Biochemist: The target is an acyl-CoA thioesterase from Rhodocyclales: MSFLPMLCGRPNPMNNSSDFLAGYNIRACYADTDAAGVIHHARLLEFFERSRTEWLERIHAGPKALEDLNLLLIIREVTLCFHRPGRLNDRLGFTHRISKLGNSQFVLDQSVFVLQDDELEPLDQHPPLASATFHLVCISIDKMKSHPLPSMIVNAARSNDLG

The starting design is a 63-residue minibinder: HNLAAEIARDAQKHYARLQSKYLKPVSPIRVEADGNVAVAEQQLDDRLLRVNVEVGPEYERAH

Folding the sequences together gives this model.
């Protein structure tokens, strides 16, 4: 008996506009692309980090807020799926969704989409360019061990309205 | 040439480098079991950061 492989980034057939980080987008420029105009995968990794940082800031769990609590989020595991190429001058929007919530750990699903040129906010979208699943662990910096998630992250998971 | 494997190696280096800026390398991090997310206690170090990469056919054809 064989098991079907688990395909990373298999899209939900419905786009959920509440998952988009409203008003946040990145325009791919010459520094992000190769000679064929295709966005480098290394740039997509940094774009995911930038969008995740903005998402965390909006829920009051950005780098400074966590530092003030002596906390850090670290990556235990990441799964990256590259579905289709992004290109020079694409305007990129991002989704964020907590898909699993534990005591000290959570799983964050991120996807990146091309926005149409005249859009200020995401609309109905085709499958993403790329998706990423981050398994994140909250760490006490002083003790170098796992620590309960701060309440603003737990609240974001329960509401799923933030992004 | 395996594009997924190349990307996985690049991503491993990327995340390990970023995390080393903020974590002292002198001791492993103890991560308790978390039944909703992880079933076993684990100590994290550079070797325990896991990276998995999948590349779809449309992306691969562009490269």
């Amino acid at each position: 008996m064989s098991f079907l492989p688990m395909l990373c980034g298999r899209p939900n057939p419905m786009n959920n506009s509440s998952d988009f980080l409203a008003g946040y987008n990145i325009r791919a420029c010459y520094a992000d692309t190769d000679a064929a105009g295709v966005i480098h995968h290394a740039r997509l990794l940094e774009f995911f980090e930038r969008s995740r940082t903005e998402w965390l800031e909006r829920i009051h769990a950005g780098p400074k807020a966590l530092e003030d609590l002596n906390l850090l989020l670290i990556i235990r595991e990441v799964t990256l799926c590259f579905h289709r190429p992004g290109r020079l001058n694409d305007r990129l929007g991002f989704t964020h969704r907590i898909s699993k919530l534990g005591n000290s750990q959570f799983v964050l699903d991120q996807s990146v989409f091309v926005l149409q040129d005249d859009e200020l906010e995401p609309l109905d979208q085709h499958p993403p360019l790329a998706s990423a699943t981050f398994h994140l662990v909250c760490i006490s910096i002083d003790k170098m061990k796992s620590h309960p998630l701060p309440s603003m992250i737990v609240n974001a998971a329960r509401s799923n309205d933030l992004g | 040439h395996n594009l997924a494997a190349e990307i996985a190696r690049d991503a491993q280096k990327h995340y390990a480098r970023l995390q080393s800026k903020y974590l002292k390398p002198v001791s492993p991090i103890r991560v308790e079991a978390d039944g909703n997310v992880a079933v076993a206690e684990q100590q994290l170090d550079d070797r325990l950061l896991r990276v998995n990469v999948e590349v779809g056919p449309e992306y691969e054809r562009a490269h």

Where do they meet?

Structural biologist: The binder's third strand pairs with the target's strand from R76 to F82. Its first helix covers target H41, L45, I75 and V78, and its second lies against target R84 and P85. All structures and outcomes here come from prediction, not laboratory measurement.

Biochemist: What does the first step, L48→M + R50→A, do?

Structural biologist: It ties by the score, so the starting design stays. Binder position 50 loses its salt bridge to target E77 but keeps its backbone hydrogen bonds, suggesting that the charge is dispensable. Methionine, like leucine, only grazes target R76.

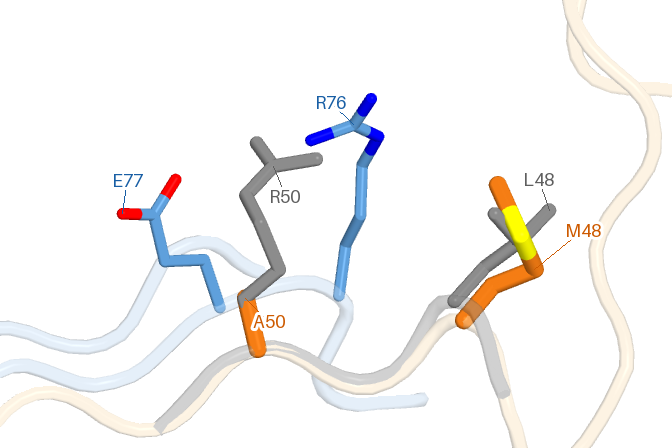
R50→A + L48→M beside target R76 and E77, with old side chains gray, new ones orange and target residues blue. Only one of the repeated predictions is pictured each time, with dashes for its possible hydrogen bonds; the text goes by what most predictions agree on, which may be fewer bonds.

Biochemist: And R30→G + E54→A?

Structural biologist: That is superior by the score and becomes the best design so far. The pose shifts, and the binder's first strand loses its backbone bonds to target M144 and S146. On the third strand, A54 keeps the pairing and rests against target L4 and L7. The contacts don't reveal which change helps.

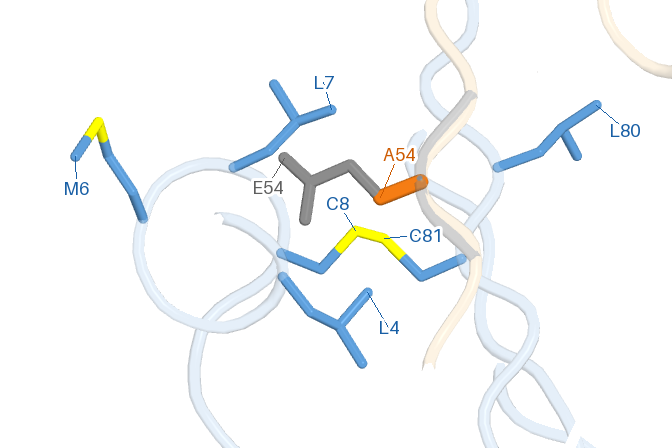
E54→A near target L4, L7, C8 and L80.

Biochemist: What about Y22→W + L49→E + Y59→F?

Structural biologist: Inferior by the score, so it is dropped. Binder position 49 trades hydrophobic contact with target I75 for backbone bonding and a salt bridge to target R76. Binder F59 loses target P85, while the tryptophan leans on target L72. Either loss of packing could outweigh the gains.

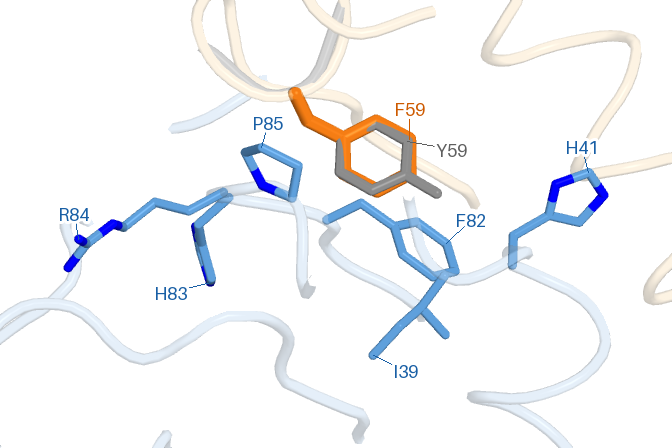
Y59→F beside target F82, H83, R84 and P85.

Biochemist: How does P28→F + A33→D + V51→A fare?

Structural biologist: By the score it is far inferior. Binder F28 hardly reaches target M144, D33 has no lasting contact, and the pose moves. Shortening V51 on the pairing strand removes most of its contact with target V78, possibly leaving a cavity.

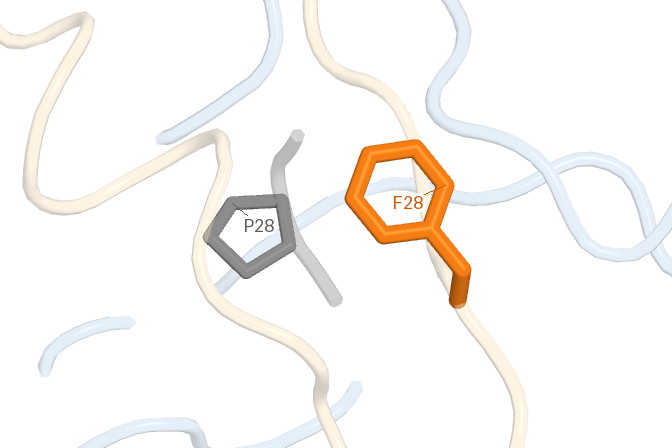
P28→F, with the old binder laid onto the new pose and no target residue close enough to draw.

Biochemist: And N52→Y + V53→Q + H63→Y?

Structural biologist: Far inferior by the score, with no reliable placement of the binder. Previously, binder N52 hydrogen-bonds to target E77 and T79, V53 sits against target L80 and F82, and H63 touches target V38. A bulky ring and a polar amide may disrupt the strand's fit.

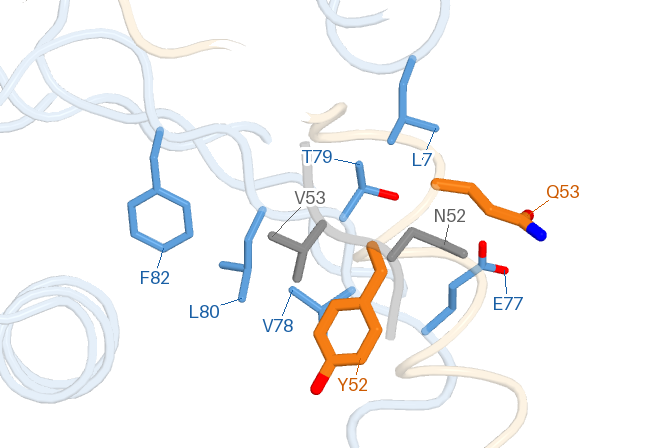
N52→Y + V53→Q laid onto the earlier pose, near target E77, T79, L80 and F82.

Biochemist: What comes of A11→E + Y59→N?

Structural biologist: The result is far inferior by the score, and its pose is uncertain. Asparagine removes the ring lying against target F82, R84 and P85, while glutamate puts a first-helix charge near target L45 and L80. Either could be costly.

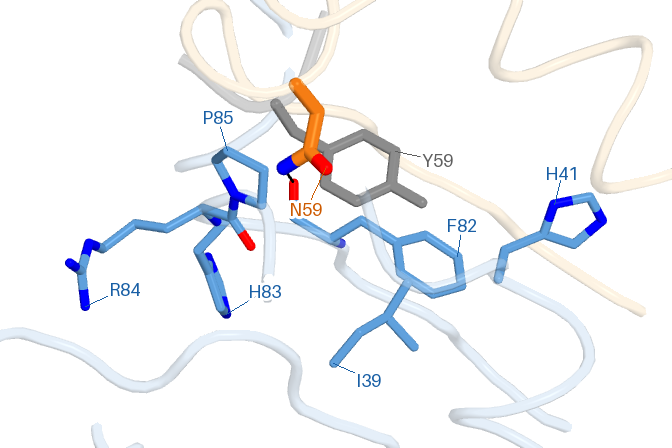
Y59→N with target F82, H83, R84 and P85.

Biochemist: How about Q19→N + A54→E?

Structural biologist: Level by the score, so neither is kept. Binder N19 still hydrogen-bonds to the backbone of target I75, though it loses I74. Binder E54 touches target C8 instead of L4 and L7, with strand pairing intact.

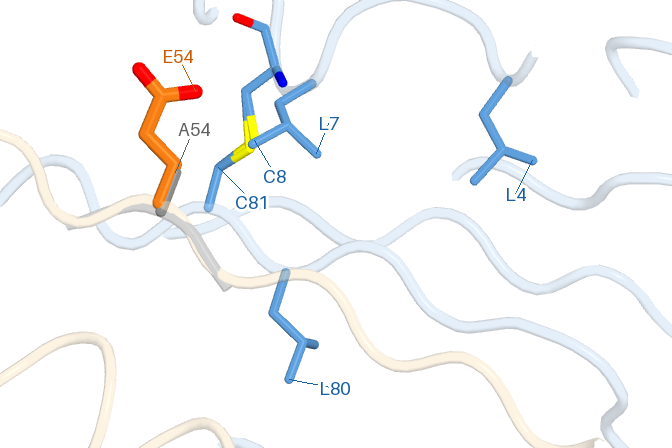
A54→E near target L4, L7 and C8.

Biochemist: And S27→A + L48→F + R50→I?

Structural biologist: The score hardly moves. Binder F48 gains packing against target I74 and R76 without evident benefit, I50 preserves the backbone bonds, and loop position 27 stays out of contact.

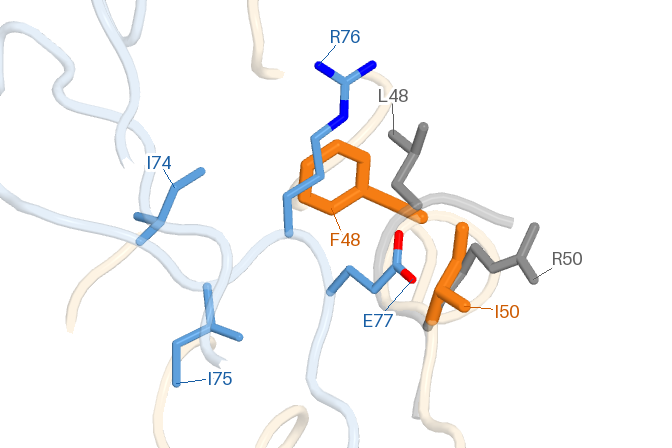
R50→I + L48→F beside target I74, I75, R76 and E77.

Biochemist: What happens with Y15→F + D45→G + A54→E?

Structural biologist: It is far superior by the score and becomes the best design so far. Binder F15 keeps target I75, V78 and F134 and adds L45; this greasy patch may prefer a ring without a hydroxyl. Binder E54 hydrogen-bonds to the backbone of target L7 and C8, and binder Y22 gains target E67 and I141. The glycine has no steady contact but might ease a turn in its loop. This step cannot apportion the credit.

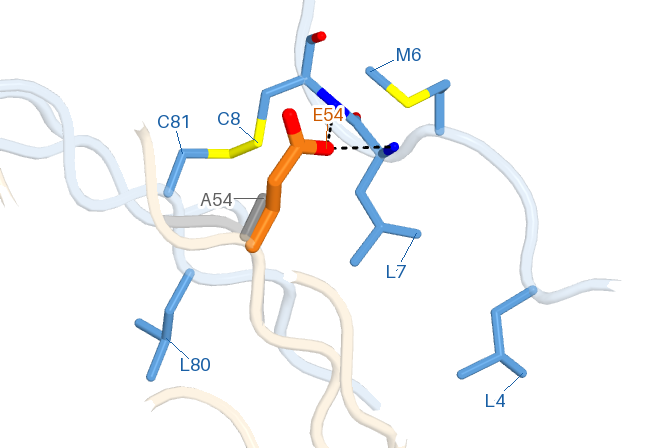
A54→E among target L4, M6, L7 and C8.

Biochemist: From there, Q12→A + H14→F + Q19→L?

Structural biologist: It draws level by the score and isn't kept. Along the binder's first helix, F14 extends from target L45 to E46 and E49, while binder L19 loses the hydrogen bond to target I75. Gain and loss may cancel, or both may be small. Position 12 stays clear of the target.

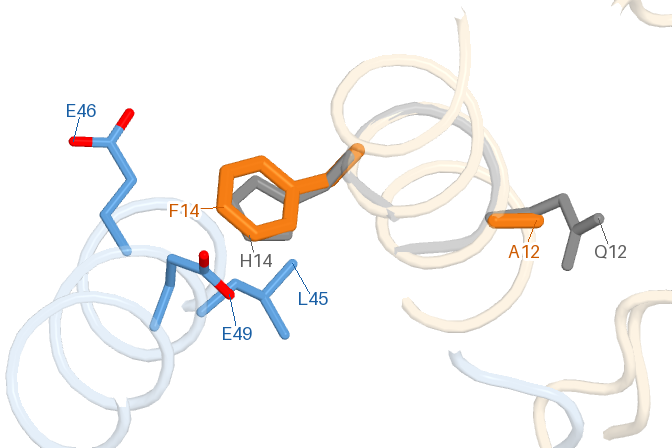
H14→F + Q12→A with target L45, E46 and E49.

Biochemist: And E6→P + E54→A?

Structural biologist: No real difference by the score. Proline gives up a faint contact with target H41. Alanine loses the side-chain hydrogen bonds to target L7 and C8 but retains strand pairing, so binder E54 alone probably doesn't explain the earlier large gain.

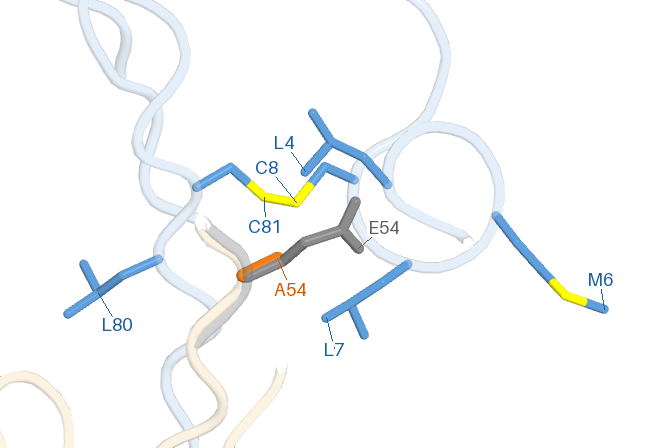
E54→A beside target L7, C8 and L80.

Biochemist: What about E6→P + R50→E + N52→H?

Structural biologist: That combination is far inferior by the score, and the pose shifts. Binder E50 brings a negative charge close to target E77, and binder H52 loses asparagine's hydrogen bond to target T79. Since the proline is tolerated in the previous step, repulsion or a poorer polar fit seems more likely.

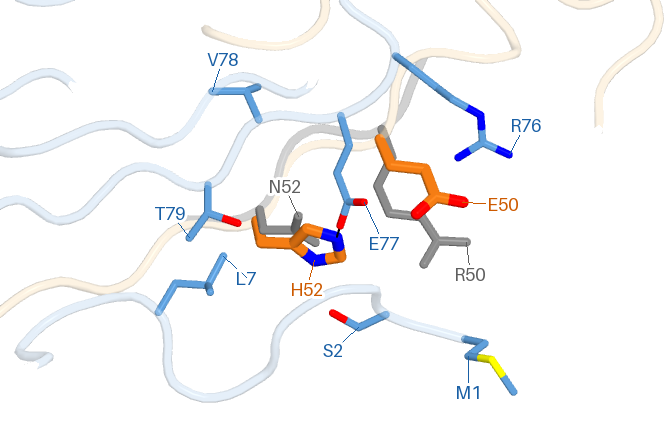
N52→H + R50→E facing target R76, E77, V78 and T79.

Biochemist: How does I7→K + Y59→H + A62→E compare?

Structural biologist: It is inferior by the score. Binder K7 still meets target H41 and F82. In the second helix, however, H59 loses the backbone bond to target H83, and E62 lacks alanine's contact with target P85. That helix may be seated less well.

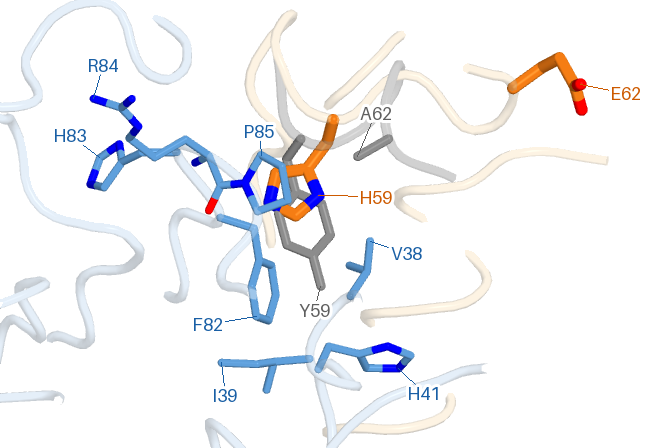
Y59→H + A62→E near target F82, H83, R84 and P85.

Biochemist: And A11→S + K21→E?

Structural biologist: A tie by the score. Serine, like alanine, just brushes target L45 and L80, so a small polar group seems acceptable there. Binder loop position 21 loses a marginal contact with target E67, and neighboring Y22 loses its hydrogen bond to that residue.

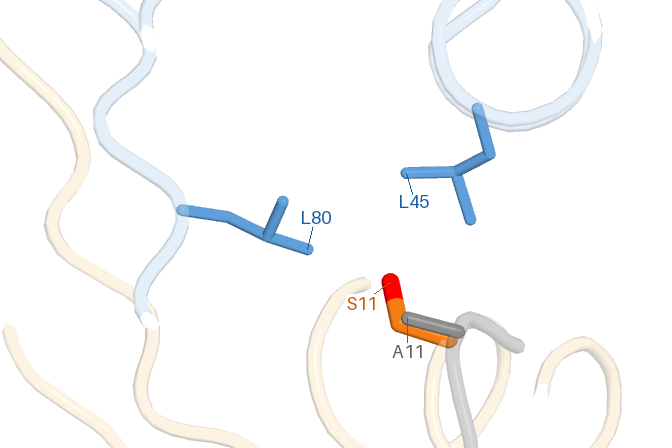
A11→S beside target L45 and L80.

Biochemist: What does Q19→A + R50→S + H63→F give?

Structural biologist: Much the same score. Binder A19 loses target I75, while the terminal phenylalanine settles against target V38. Binder S50 no longer touches target E77 but keeps the backbone bonds, which appear to be that position's main job.

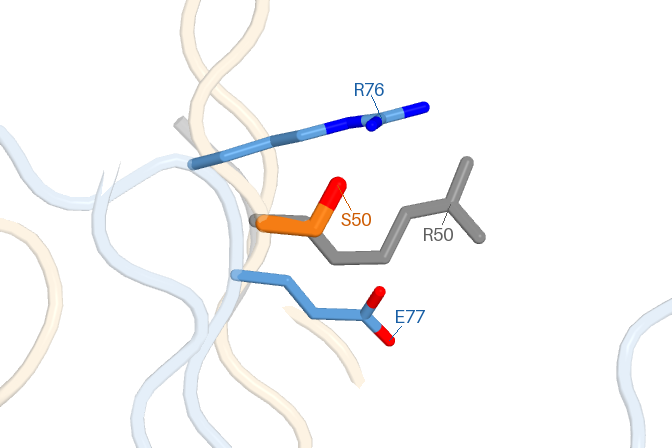
R50→S next to target R76 and E77.

Biochemist: And K21→Q + A38→V + E54→Q?

Structural biologist: By the score, it matches the best design so far. Binder positions 21 and 38 lose only glancing contacts. Q54 still lies against target L7 and C8 without hydrogen-bonding to them, again suggesting those bonds are optional.

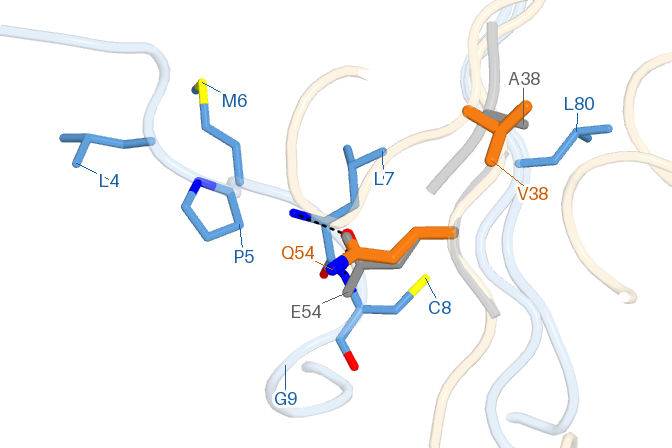
E54→Q + A38→V near target L4, L7 and C8.

Biochemist: What about E6→Y + Y22→K?

Structural biologist: It comes out even by the score. Binder K22 keeps target L72 but loses E67, I141 and M144, while binder Y6 now rests on target H41. Either that compensates, or the loop contacts matter little.

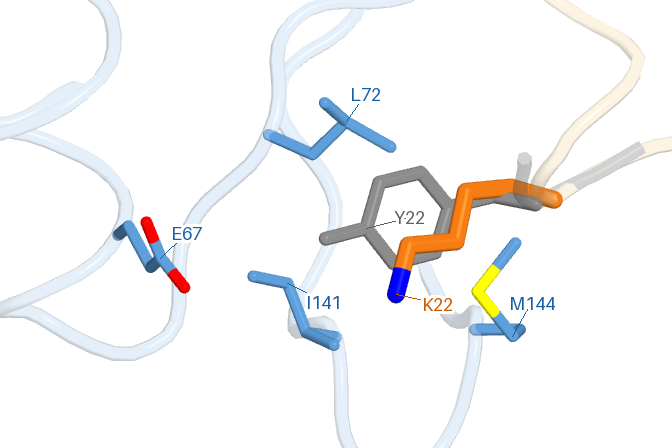
Y22→K with target E67, L72, I141 and M144.

Biochemist: How does H14→F + G45→D + L48→V do?

Structural biologist: It is far inferior by the score. Binder F14 adds target E46 and E49, and the valine meets target R76, but the pose shifts and binder Y22 loses target E67 and I141. Earlier steps tolerate F14 and other residues at 48, so suspicion falls on losing G45. Any effect is presumably through loop shape, since neither residue there makes steady target contact.

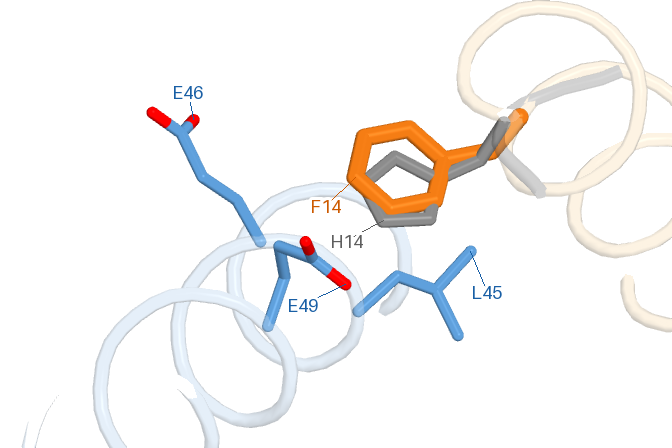
H14→F beside target L45, E46 and E49.

Biochemist: And E32→I + E58→W?

Structural biologist: The score is essentially unchanged. Binder position 32 loses a slight touch on target L4. Tryptophan stays against target R84 but gives up the salt bridge and the contact with target P85, so neither looks essential.

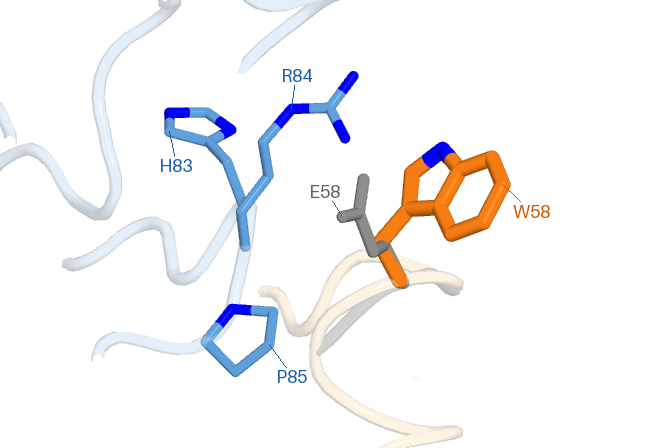
E58→W near target H83, R84 and P85.

Biochemist: Which design is best overall?

Structural biologist: The one carrying Y15→F + R30→G + D45→G, with E54 restored: HNLAAEIARDAQKHFARLQSKYLKPVSPIGVEADGNVAVAEQQLGDRLLRVNVEVGPEYERAH

It is far superior to the start by the score, and its interface is predicted with confidence.

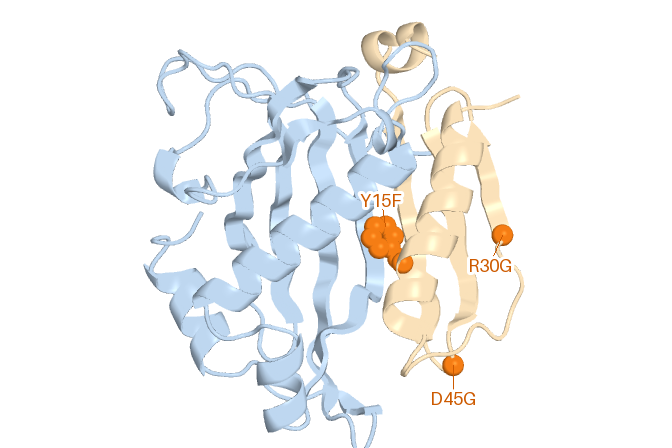
The final complex, with the target pale blue, the binder pale orange and side chains that differ from the start as orange spheres.

Biochemist: So what does this target want from a binder?

Structural biologist: The predictions favor a strand paired with target R76 to F82, flanked by hydrophobic packing. On that binder strand, they favor nonpolar L49, V51 and V53, with N52 hydrogen-bonding to target E77 and T79. Positions 50 and 54 seem to contribute mainly backbone and accept several side chains.

Around the strand, they favor binder I7 against target H41 and F82, and phenylalanine at 15 against target L45, I75, V78 and F134. At target P85, they favor binder Y59 with a small A62. Glycine at binder position 45 may help through shape alone, whereas extra peripheral contacts bring no clear predicted benefit.

Because the changes come in groups, the warnings are inferences. The predictions disfavor designs that put an acid at binder position 50 beside target E77, shrink V51, enlarge N52, make L49 or V53 polar, charge A11 or A62, replace Y59, or return aspartate to position 45.